The target was a lipoyl-binding domain-containing protein from Pseudomonadota.

Target sequence: MERLAWREPLADGTAALTKEELMDLEITVPDLGEESPEATFVGWLKSVGEPVRAGEAIAEVMTQKVNLEVASPADGVLHAQLVEPEQTVAPGAVIGTVRTP

Starting antibody Fv, numbered sequentially along each chain: VH: DVQLQESGPSLVKPSQTLSLTCSVTGDIKYFNELSWIRKFPGNRLEYMGFVIFGRYAVYNPSLKSRISITRDTSKNQYYLDLNSVTTEDTATYYCANTPLGYWGQGTLVTVSA VL: DIVLTQSPATLSVTPGNSVSLSCRASQSVSYYLHWYQQKSHESPRLLIKYISRRVSGIPSRFSGSGSGTDFTLSINSVETEDFGMYFCQQDYSGLTTFGGGTKLEIK

Computed backbone of the complex, before any changes:
């Protein structure tokens, strides 16, 4: 108890809590909307560890007709990148995760 | 690249608190979580817990009553405190950022009367 | 807790031959299964994340496969630098756990 308080000035904004459940939410390829059964993964717009907000574009995929942005499902941090550029992805495929508090 | 370095005592007596520091240097732009992992004699690895976003901690339930993982924002240092240690807590302790794949060198802590 | 069981505990191989290391989970871990290498007196080194994603800098002779509860790390044409301990790790739910390890040693 005293060692923790000595080591960390509370006014410094540093805190550790045991209360919160951490969630990893899947990032999925959206409905491509057309007869395209698959897309090519173009690349990540965010790095692992980078903060993201719900709805923010975090990756890009390409169909035969258009490029589509893949949005973050939540506020959090980009945690996993499961795919690389030029890989084929289908609607609903999990391409990564966002880690939320 | 990111470098992690554990520091602290190598010998702790039973019933005392084990306190370790992890110092983080290098390109820390997206370094937002820090884990503590230990390896027992016999090569068994145990995930102890981590802190994320500089404020939220998740602990192994088997350690939850004894463990605290915290961060000092001014020094970019992370701390492990493990209360009421016994000889069963003798292990090599690592700090790590597992999503980015960075691990410290590890520090052996022996708990002995 | 999700228990990861690695087999065999020890695997002896002559350099140049290929090997497969098994990791079985007590319940599904989906794709949240990772592989580490740990050589004597070194820290764990992440080889493969999310079943099959090689980490940058890891030689292509390492590959991962599997799904759900059954996972395999394959090393094609083992080199002398590959000997050491191999661990699987899951982070599917709350508590991260590690397998007991497979020791890869020279025959």
């Amino acid at each position: 108890m005293e060692r923790l308080a000595w080591r960390e000035p509370l006014a410094d904004g540093t805190a550790a809590l045991t209360k919160e459940e951490l969630m990893d939410l899947e990032i999925t390829v959206p409905d491509l909307g057309e007869e395209s059964p698959e897309a090519t993964f173009v690349g990540w717009l965010k790095s692992v560890g980078e903060p993201v907000r719900a709805g923010e574009a975090i990756a890009e995929v390409m169909t035969q007709k258009v490029n589509l942005e893949v949005a973050s499902p939540a506020d959090g941090v980009l945690h996993a990148q499961l795919v690389e550029p030029e890989q084929t992805v289908a609607p609903g495929a999990v391409i990564g995760t966002v880690r939320t508090p | 690249d990111v470098q992690l370095q554990e520091s602290g005592p190598s010998l702790v007596k039973p019933s005392q608190t084990l306190s370790l520091t992890c110092s983080v240097t290098g390109d820390i732009k997206y370094f937002n979580e820090l884990s503590w992992i230990r390896k027992f004699p016999g090569n068994r690895l145990e995930y102890m817990g981590f802190v994320i976003f500089g404020r939220y901690a998740v602990y192994n339930p088997s350690l939850k009553s004894r463990i605290s993982i915290t961060r000092d924002t001014s020094k970019n240092q992370y701390y492990l405190d493990l209360n009421s240690v016994t000889t069963e807590d003798t292990a090599t302790y690592y700090c790590a950022n597992t999503p980015l794949g960075y691990w410290g060198q590890g520090t052996l802590v022996t708990v002995s009367a | 807790d999700i228990v990861l069981t690695q087999s065999p505990a020890t695997l002896s191989v002559t350099p140049g031959n290929s090997v497969s290391l098994s990791c079985r989970a007590s319940q599904s871990v989906s794709y949240y299964l990772h592989w580490y290498q740990q050589k004597s007196h070194e820290s764990p080194r992440l080889l493969i994340k999310y079943i099959s994603r090689r980490v940058s800098g890891i030689p292509s002779r390492f590959s991962g496969s599997g799904s759900g509860t059954d996972f395999t790390l394959s090393i094609n044409s083992v080199e002398t630098e590959d000997f050491g301990m191999y661990f699987c790790q899951q982070d599917y739910s709350g508590l991260t756990t590690f397998g007991g390890g497979t020791k890869l040693e020279i025959k």

All structures and binding effects described here were predicted computationally rather than measured.

## Trial 1: heavy-chain E33W

Heavy-chain Glu33, in CDR-H1, formed a salt bridge with target Arg99. The predicted affinity of the E33W variant came out far behind that of the starting design, which remained the current lead. The variant could not be placed reliably on the target, probably because a bulky, neutral indole had displaced the charge that complemented the arginine.

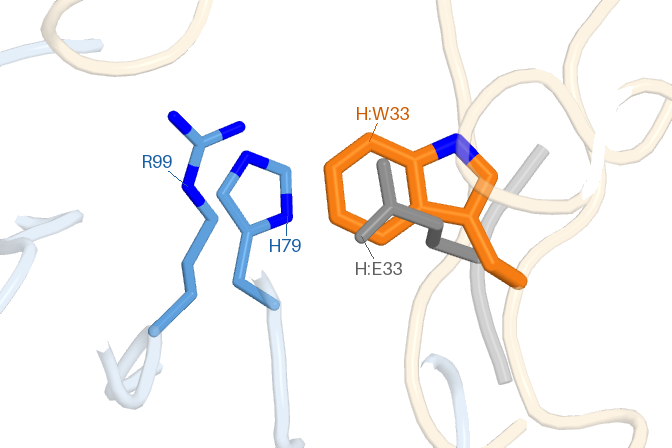
Heavy-chain E33W near target His79 and Arg99, with the old side chain gray, the new one orange and target residues blue. In every panel, a dashed line is a polar contact in that particular model; the text follows the consensus of the predictions, so the two can differ.

## Trial 2: light-chain R53W

In CDR-L2, light-chain Arg53 hydrogen-bonded to the backbone of target Leu82, lay against Val83 and formed a salt bridge with Glu84. For R53W, the model expected binding to fall. No dependable complex emerged, plausibly because tryptophan cannot supply the charge pairing.

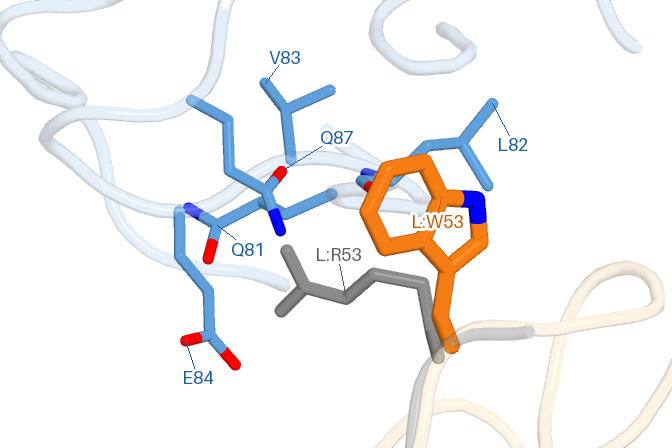
Light-chain R53W near target Leu82, Val83 and Glu84.

## Trial 3: heavy-chain I52L

Heavy-chain Ile52, in CDR-H2, rested against target Arg99. The I52L mutation made for a far better predicted binder, which became the current lead. Leu52 contacted target Val77 and Pro101, while heavy-chain Phe50 took over at Arg99 and Phe53 moved from target Pro101 to Pro51. Shifting the side-chain branch outward apparently improved the hydrophobic fit, despite a lost hydrogen bond between heavy-chain Tyr30 and target Glu50.

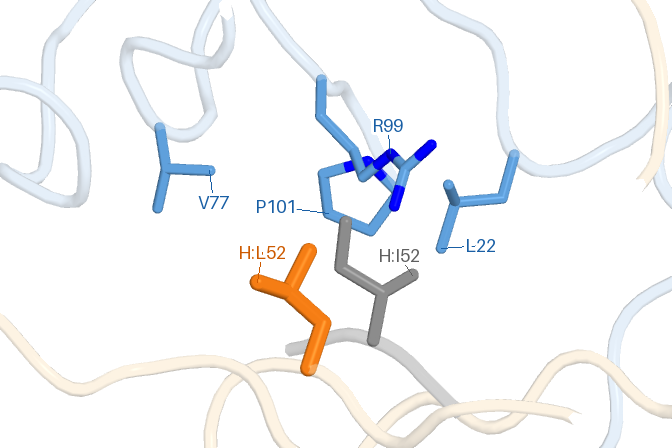
Heavy-chain I52L near target Val77, Arg99 and Pro101.

## Trial 4: heavy-chain Y30F, Y56R and L100G

Heavy-chain Tyr30 lay along target Ser47, Gly49 and Glu50, heavy-chain Tyr56 against target Leu17 and Pro101, and heavy-chain Leu100 against target Val48. With Y30F, Y56R and L100G combined, predicted affinity came out far behind the current lead, and the binding geometry was uncertain. Adding charge at one nonpolar contact and deleting another may both have hurt, but the effects could not be separated.

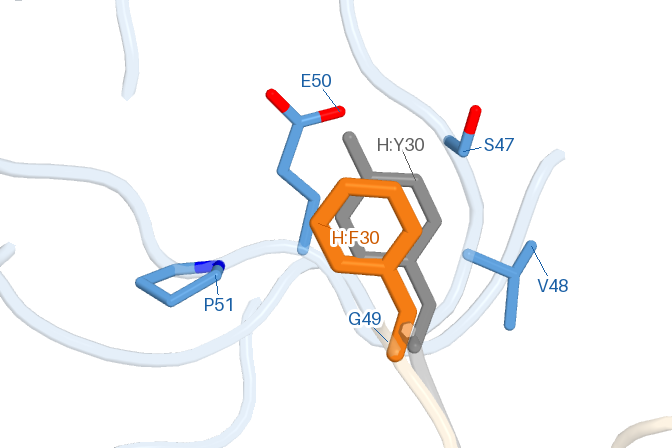
Heavy-chain Y30F near target Ser47, Gly49 and Glu50.

## Trial 5: heavy-chain L100V

Heavy-chain Leu100, in CDR-H3, contacted target Val48. For L100V, the model expected binding to fall, so leucine was kept. Valine still reached Val48, perhaps less snugly with its shorter side chain. Elsewhere, light-chain Tyr32 lost a hydrogen bond to target Glu26.

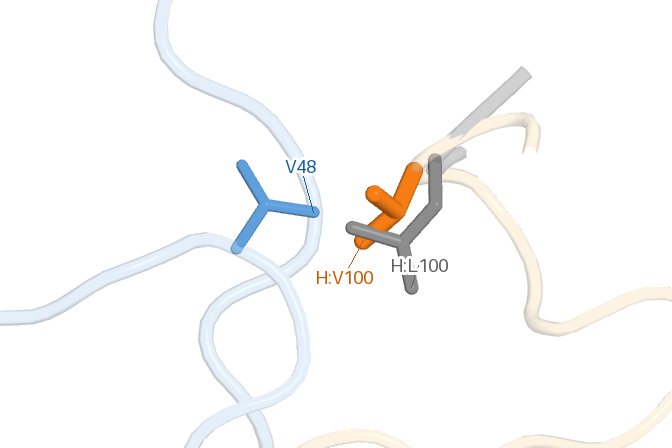
Heavy-chain L100V beside target Val48.

## Trial 6: heavy-chain A57L

The backbone of heavy-chain Ala57, in CDR-H2, hydrogen-bonded to that of target Ala15 and Leu17. A57L made for a much worse predicted binder and was discarded. The model found no reliable placement, suggesting that such close backbone pairing left little room for leucine.

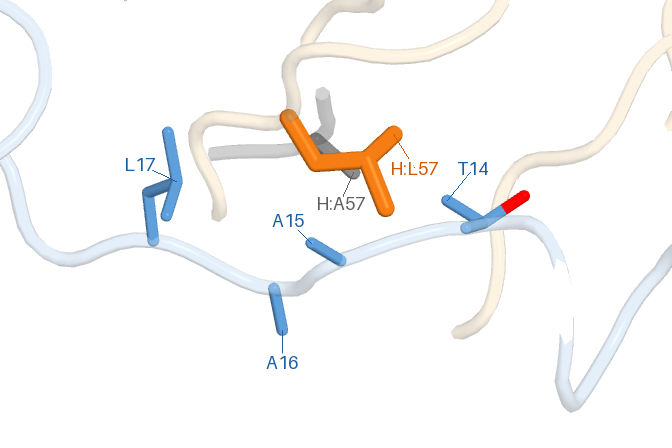
Heavy-chain A57L, laid onto the earlier design's pose, near target Ala15, Ala16 and Leu17.

## Trial 7: heavy-chain R55K, P99E and L100I

Heavy-chain Arg55 paired through its backbone with target Ala15, while heavy-chain Pro99 and Leu100 touched target His79 and Val48, respectively. Together, R55K, P99E and L100I left predicted affinity far behind the current lead. All three contacts persisted, although light-chain Tyr32 again lost its bond to target Glu26. The contacts did not explain so large a decline.

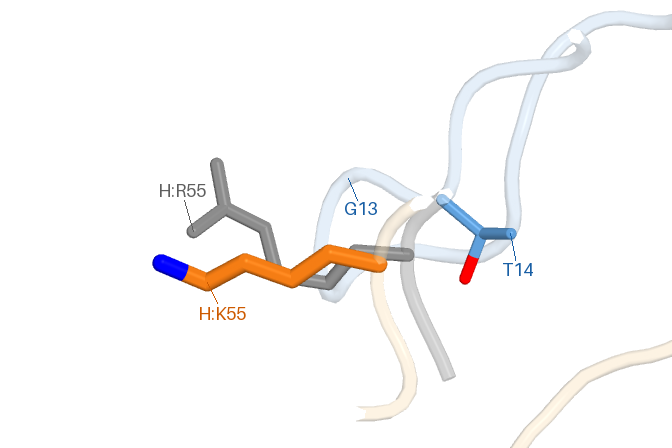
Heavy-chain R55K near target Gly13 and Thr14.

## Trial 8: light-chain G94S

Light-chain Gly94, in CDR-L3, only grazed target Lys19. For G94S, the model expected binding to rise, and this variant became the current lead. Ser94 hydrogen-bonded through its backbone to target Glu21, and both lay against Leu22 and bonded to its backbone. The small hydroxyl side chain probably filled unused space. Heavy-chain Leu52 also reached target Leu22, and the CDR-H2 backbone pairing shifted from target Ala15 and Leu17 to Leu17 and Lys19.

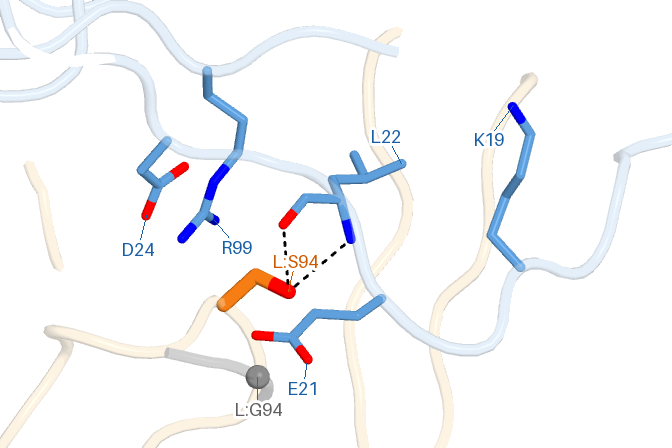
Light-chain G94S near target Lys19, Glu21 and Leu22.

## Trial 9: light-chain S30R

Light-chain Ser30, in CDR-L1, made marginal contact with target Glu26. S30R made for an essentially unchanged predicted binder and was not adopted here. Arginine formed a salt bridge with Glu26, but light-chain Tyr32 left target Leu82 and light-chain Ser94 lost its bond to target Glu21. These losses, or the cost of desolvating the charges, may have offset the gain.

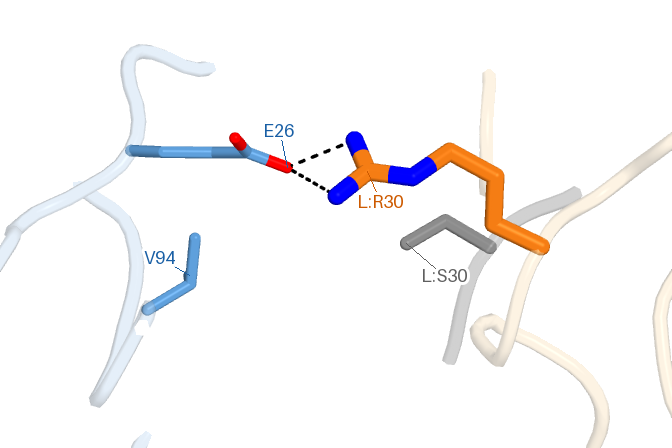
Light-chain S30R near target Glu26 and Val94.

## Trial 10: heavy-chain A57L

Heavy-chain Ala57 now paired with the backbone of target Leu17 and Lys19. In this background, the predicted affinity of A57L came out far behind the current lead. The antibody shifted, both hydrogen bonds disappeared, and leucine merely brushed target Ala16. As in trial 6, bulk seemed incompatible with close backbone approach.

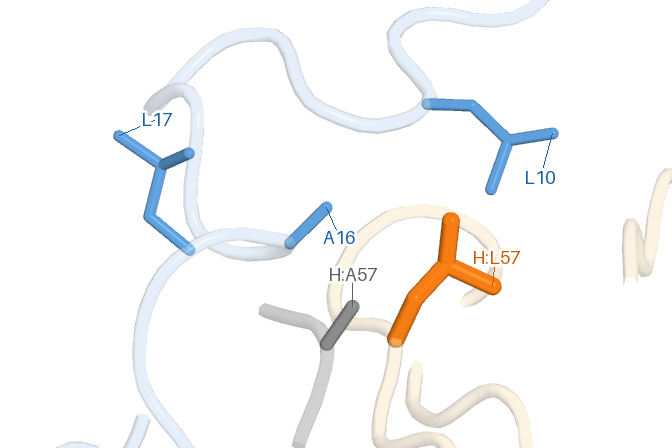
Heavy-chain A57L near target Leu10, Ala16 and Leu17.

## Trial 11: heavy-chain Y56L

Heavy-chain Tyr56, in CDR-H2, contacted target Leu17 and Pro101. For Y56L, the model expected binding to fall sharply, and tyrosine was retained. The pose changed, and leucine kept only the Pro101 contact. A broad aromatic ring was probably needed to span both residues.

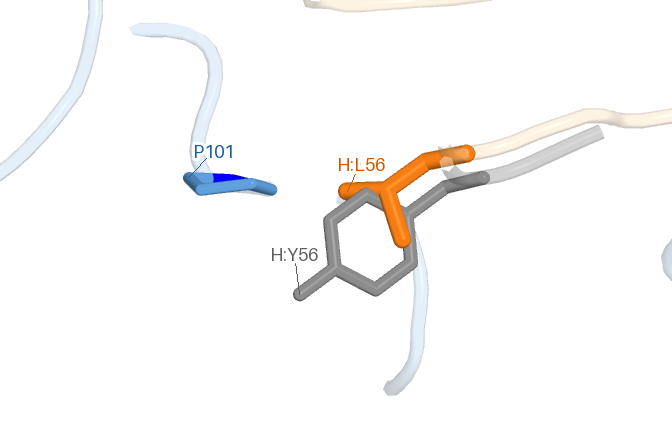
Heavy-chain Y56L near target Pro101, with the old binder laid onto the new pose.

## Trial 12: light-chain D91P

Light-chain Asp91, in CDR-L3, lay at the margins of target Asp24 and His79. D91P made for a far worse predicted binder and was rejected. Proline kept only slight contact with Asp24. Such sparse contacts hardly explained the decline, although proline may have distorted the loop or removed a useful polar partner for His79.

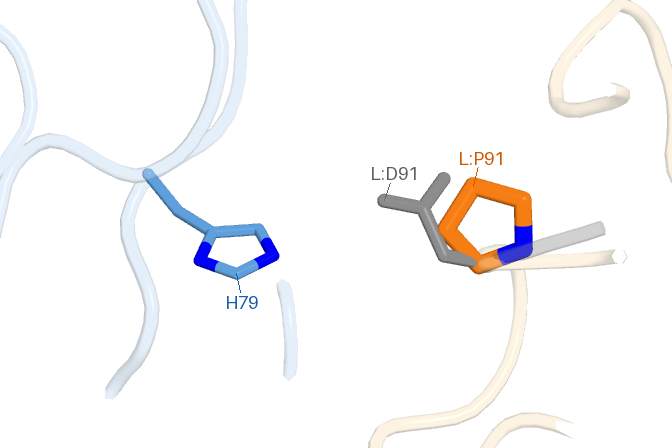
Light-chain D91P beside target His79.

## Trial 13: heavy-chain R55K with light-chain Y32A and L95I

Heavy-chain Arg55 touched target Leu10 and paired with the Leu17 backbone. Light-chain Tyr32 hydrogen-bonded to target Glu26 and contacted Leu82 and Thr97, while light-chain Leu95 grazed target Glu21. With R55K, Y32A and L95I, predicted affinity came out behind the current lead. Lys55 kept only the backbone bond, and neither Ala32 nor Ile95 held a stable contact. Light-chain Ser94 also loosened from target Leu22, but no single mutation could be blamed.

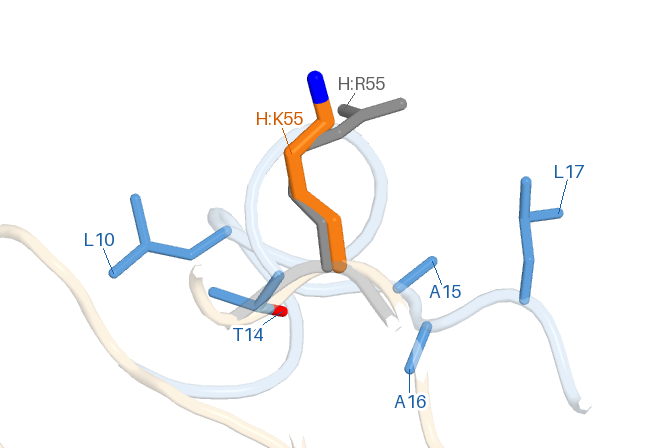
Heavy-chain R55K near target Leu10 and Leu17.

## Trial 14: light-chain R53E

Light-chain Arg53 now hydrogen-bonded to the backbone of target Gln81 and retained its salt bridge with Glu84. For R53E, the model expected binding to fall steeply, so arginine stayed. No trustworthy complex was obtained. Charge reversal presumably repelled Glu84, consistent with a larger loss than neutral tryptophan had caused.

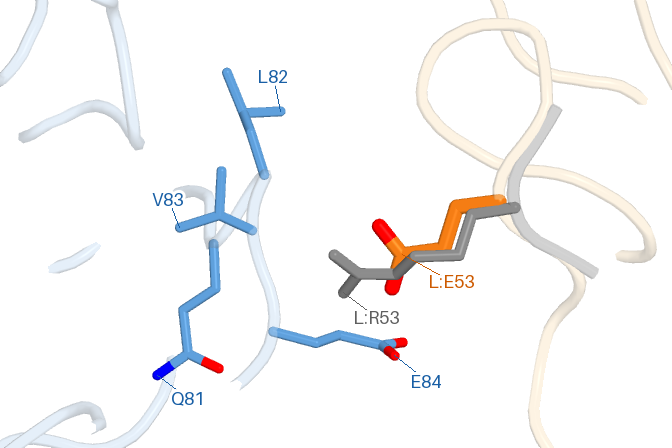
Light-chain R53E near target Gln81 and Glu84.

## Trial 15: light-chain S94Y

Light-chain Ser94 hydrogen-bonded to target Glu21 and the Leu22 backbone. S94Y made for a much worse predicted binder and was not kept. Tyrosine lay against Glu21 without either bond, while heavy-chain Leu52 and Val58 also lost target contacts. The ring was probably too large for a space that suited serine.

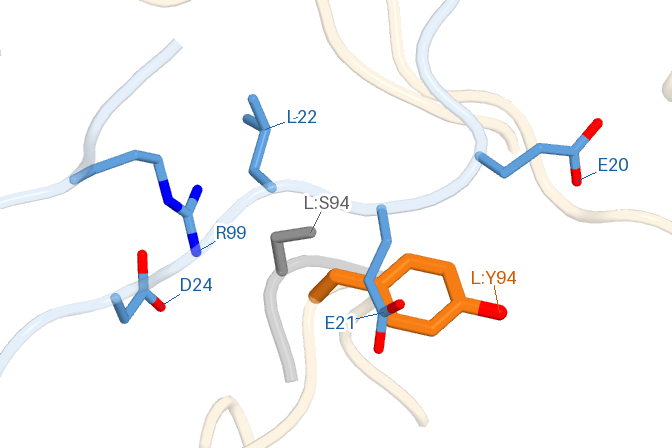
Light-chain S94Y near target Glu21 and Leu22.

## Trial 16: heavy-chain Y56F

Heavy-chain Tyr56 still bridged target Leu17 and Pro101. The predicted affinity of the Y56F variant came out about even with the current lead, which was retained. Phenylalanine preserved both contacts and added target Trp6 and Lys19. Together with Y56L, this suggested that the ring mattered and the hydroxyl was dispensable.

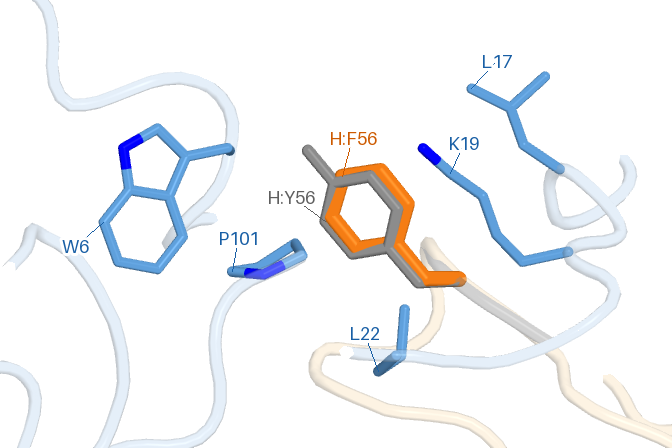
Heavy-chain Y56F near target Trp6, Leu17, Lys19 and Pro101.

## Trial 17: heavy-chain R55I with light-chain S30R and Y32S

Heavy-chain Arg55 contacted target Leu10 and the Leu17 backbone. Light-chain Ser30 skirted target Glu26, and light-chain Tyr32 engaged target Glu26, Leu82 and Thr97. For R55I, S30R and Y32S together, the model expected binding to rise, and all three were carried forward.

Ile55 kept the backbone bond, Arg30 formed a salt bridge with target Glu26, and Ser32 made no lasting contact. Light-chain Tyr31 gained a hydrogen bond to target Glu26 and contacts with Val94 and Thr97, perhaps compensating for the missing ring. Since S30R alone had been neutral, the gain apparently required one or both of the other mutations.

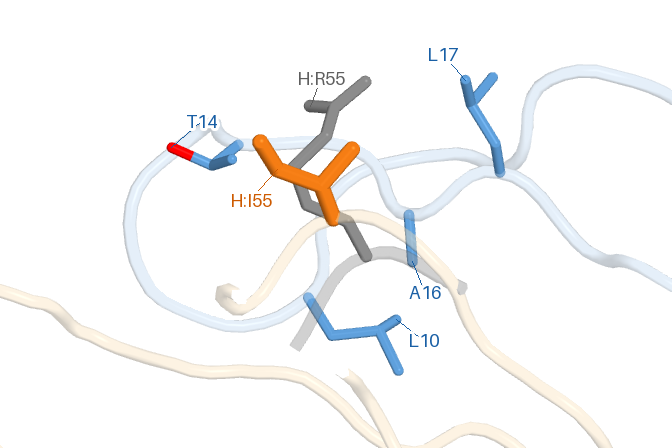
Heavy-chain R55I near target Leu10 and Leu17.

## The final design and the target's preferences

The best design overall came from trial 17 and was predicted to bind far better than the starting antibody, with a confidently modelled interface. It carried heavy-chain I52L and R55I and light-chain S30R, Y32S and G94S.

Final sequence: VH: DVQLQESGPSLVKPSQTLSLTCSVTGDIKYFNELSWIRKFPGNRLEYMGFVLFGIYAVYNPSLKSRISITRDTSKNQYYLDLNSVTTEDTATYYCANTPLGYWGQGTLVTVSA VL: DIVLTQSPATLSVTPGNSVSLSCRASQSVRYSLHWYQQKSHESPRLLIKYISRRVSGIPSRFSGSGSGTDFTLSINSVETEDFGMYFCQQDYSSLTTFGGGTKLEIK

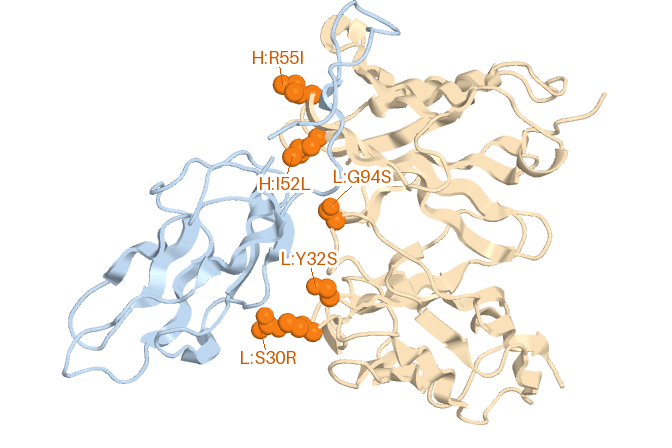
The final complex, with the target pale blue, the antibody pale orange and side chains that differed from the start as orange spheres.

The predictions favored complementary charges at two sites: heavy-chain Glu33 opposite target Arg99, and light-chain Arg53 opposite target Glu84. They also favored well-fitted nonpolar contacts, with leucine at heavy-chain position 52 against target Leu22 and Val77, an aromatic ring at heavy-chain position 56 across target Leu17 and Pro101, and leucine rather than valine at heavy-chain position 100 against target Val48.

Where the antibody approached the target backbone, the predictions favored small residues: alanine at heavy-chain position 57 beside target Leu17 and Lys19, and serine at light-chain position 94 beside target Leu22. An extra salt bridge to target Glu26 brought no predicted benefit by itself. The changes to avoid were bulk at those two close-fitting positions, loss of the ring at heavy-chain position 56, proline at light-chain position 91, and removal or reversal of the charges facing target Arg99 and Glu84.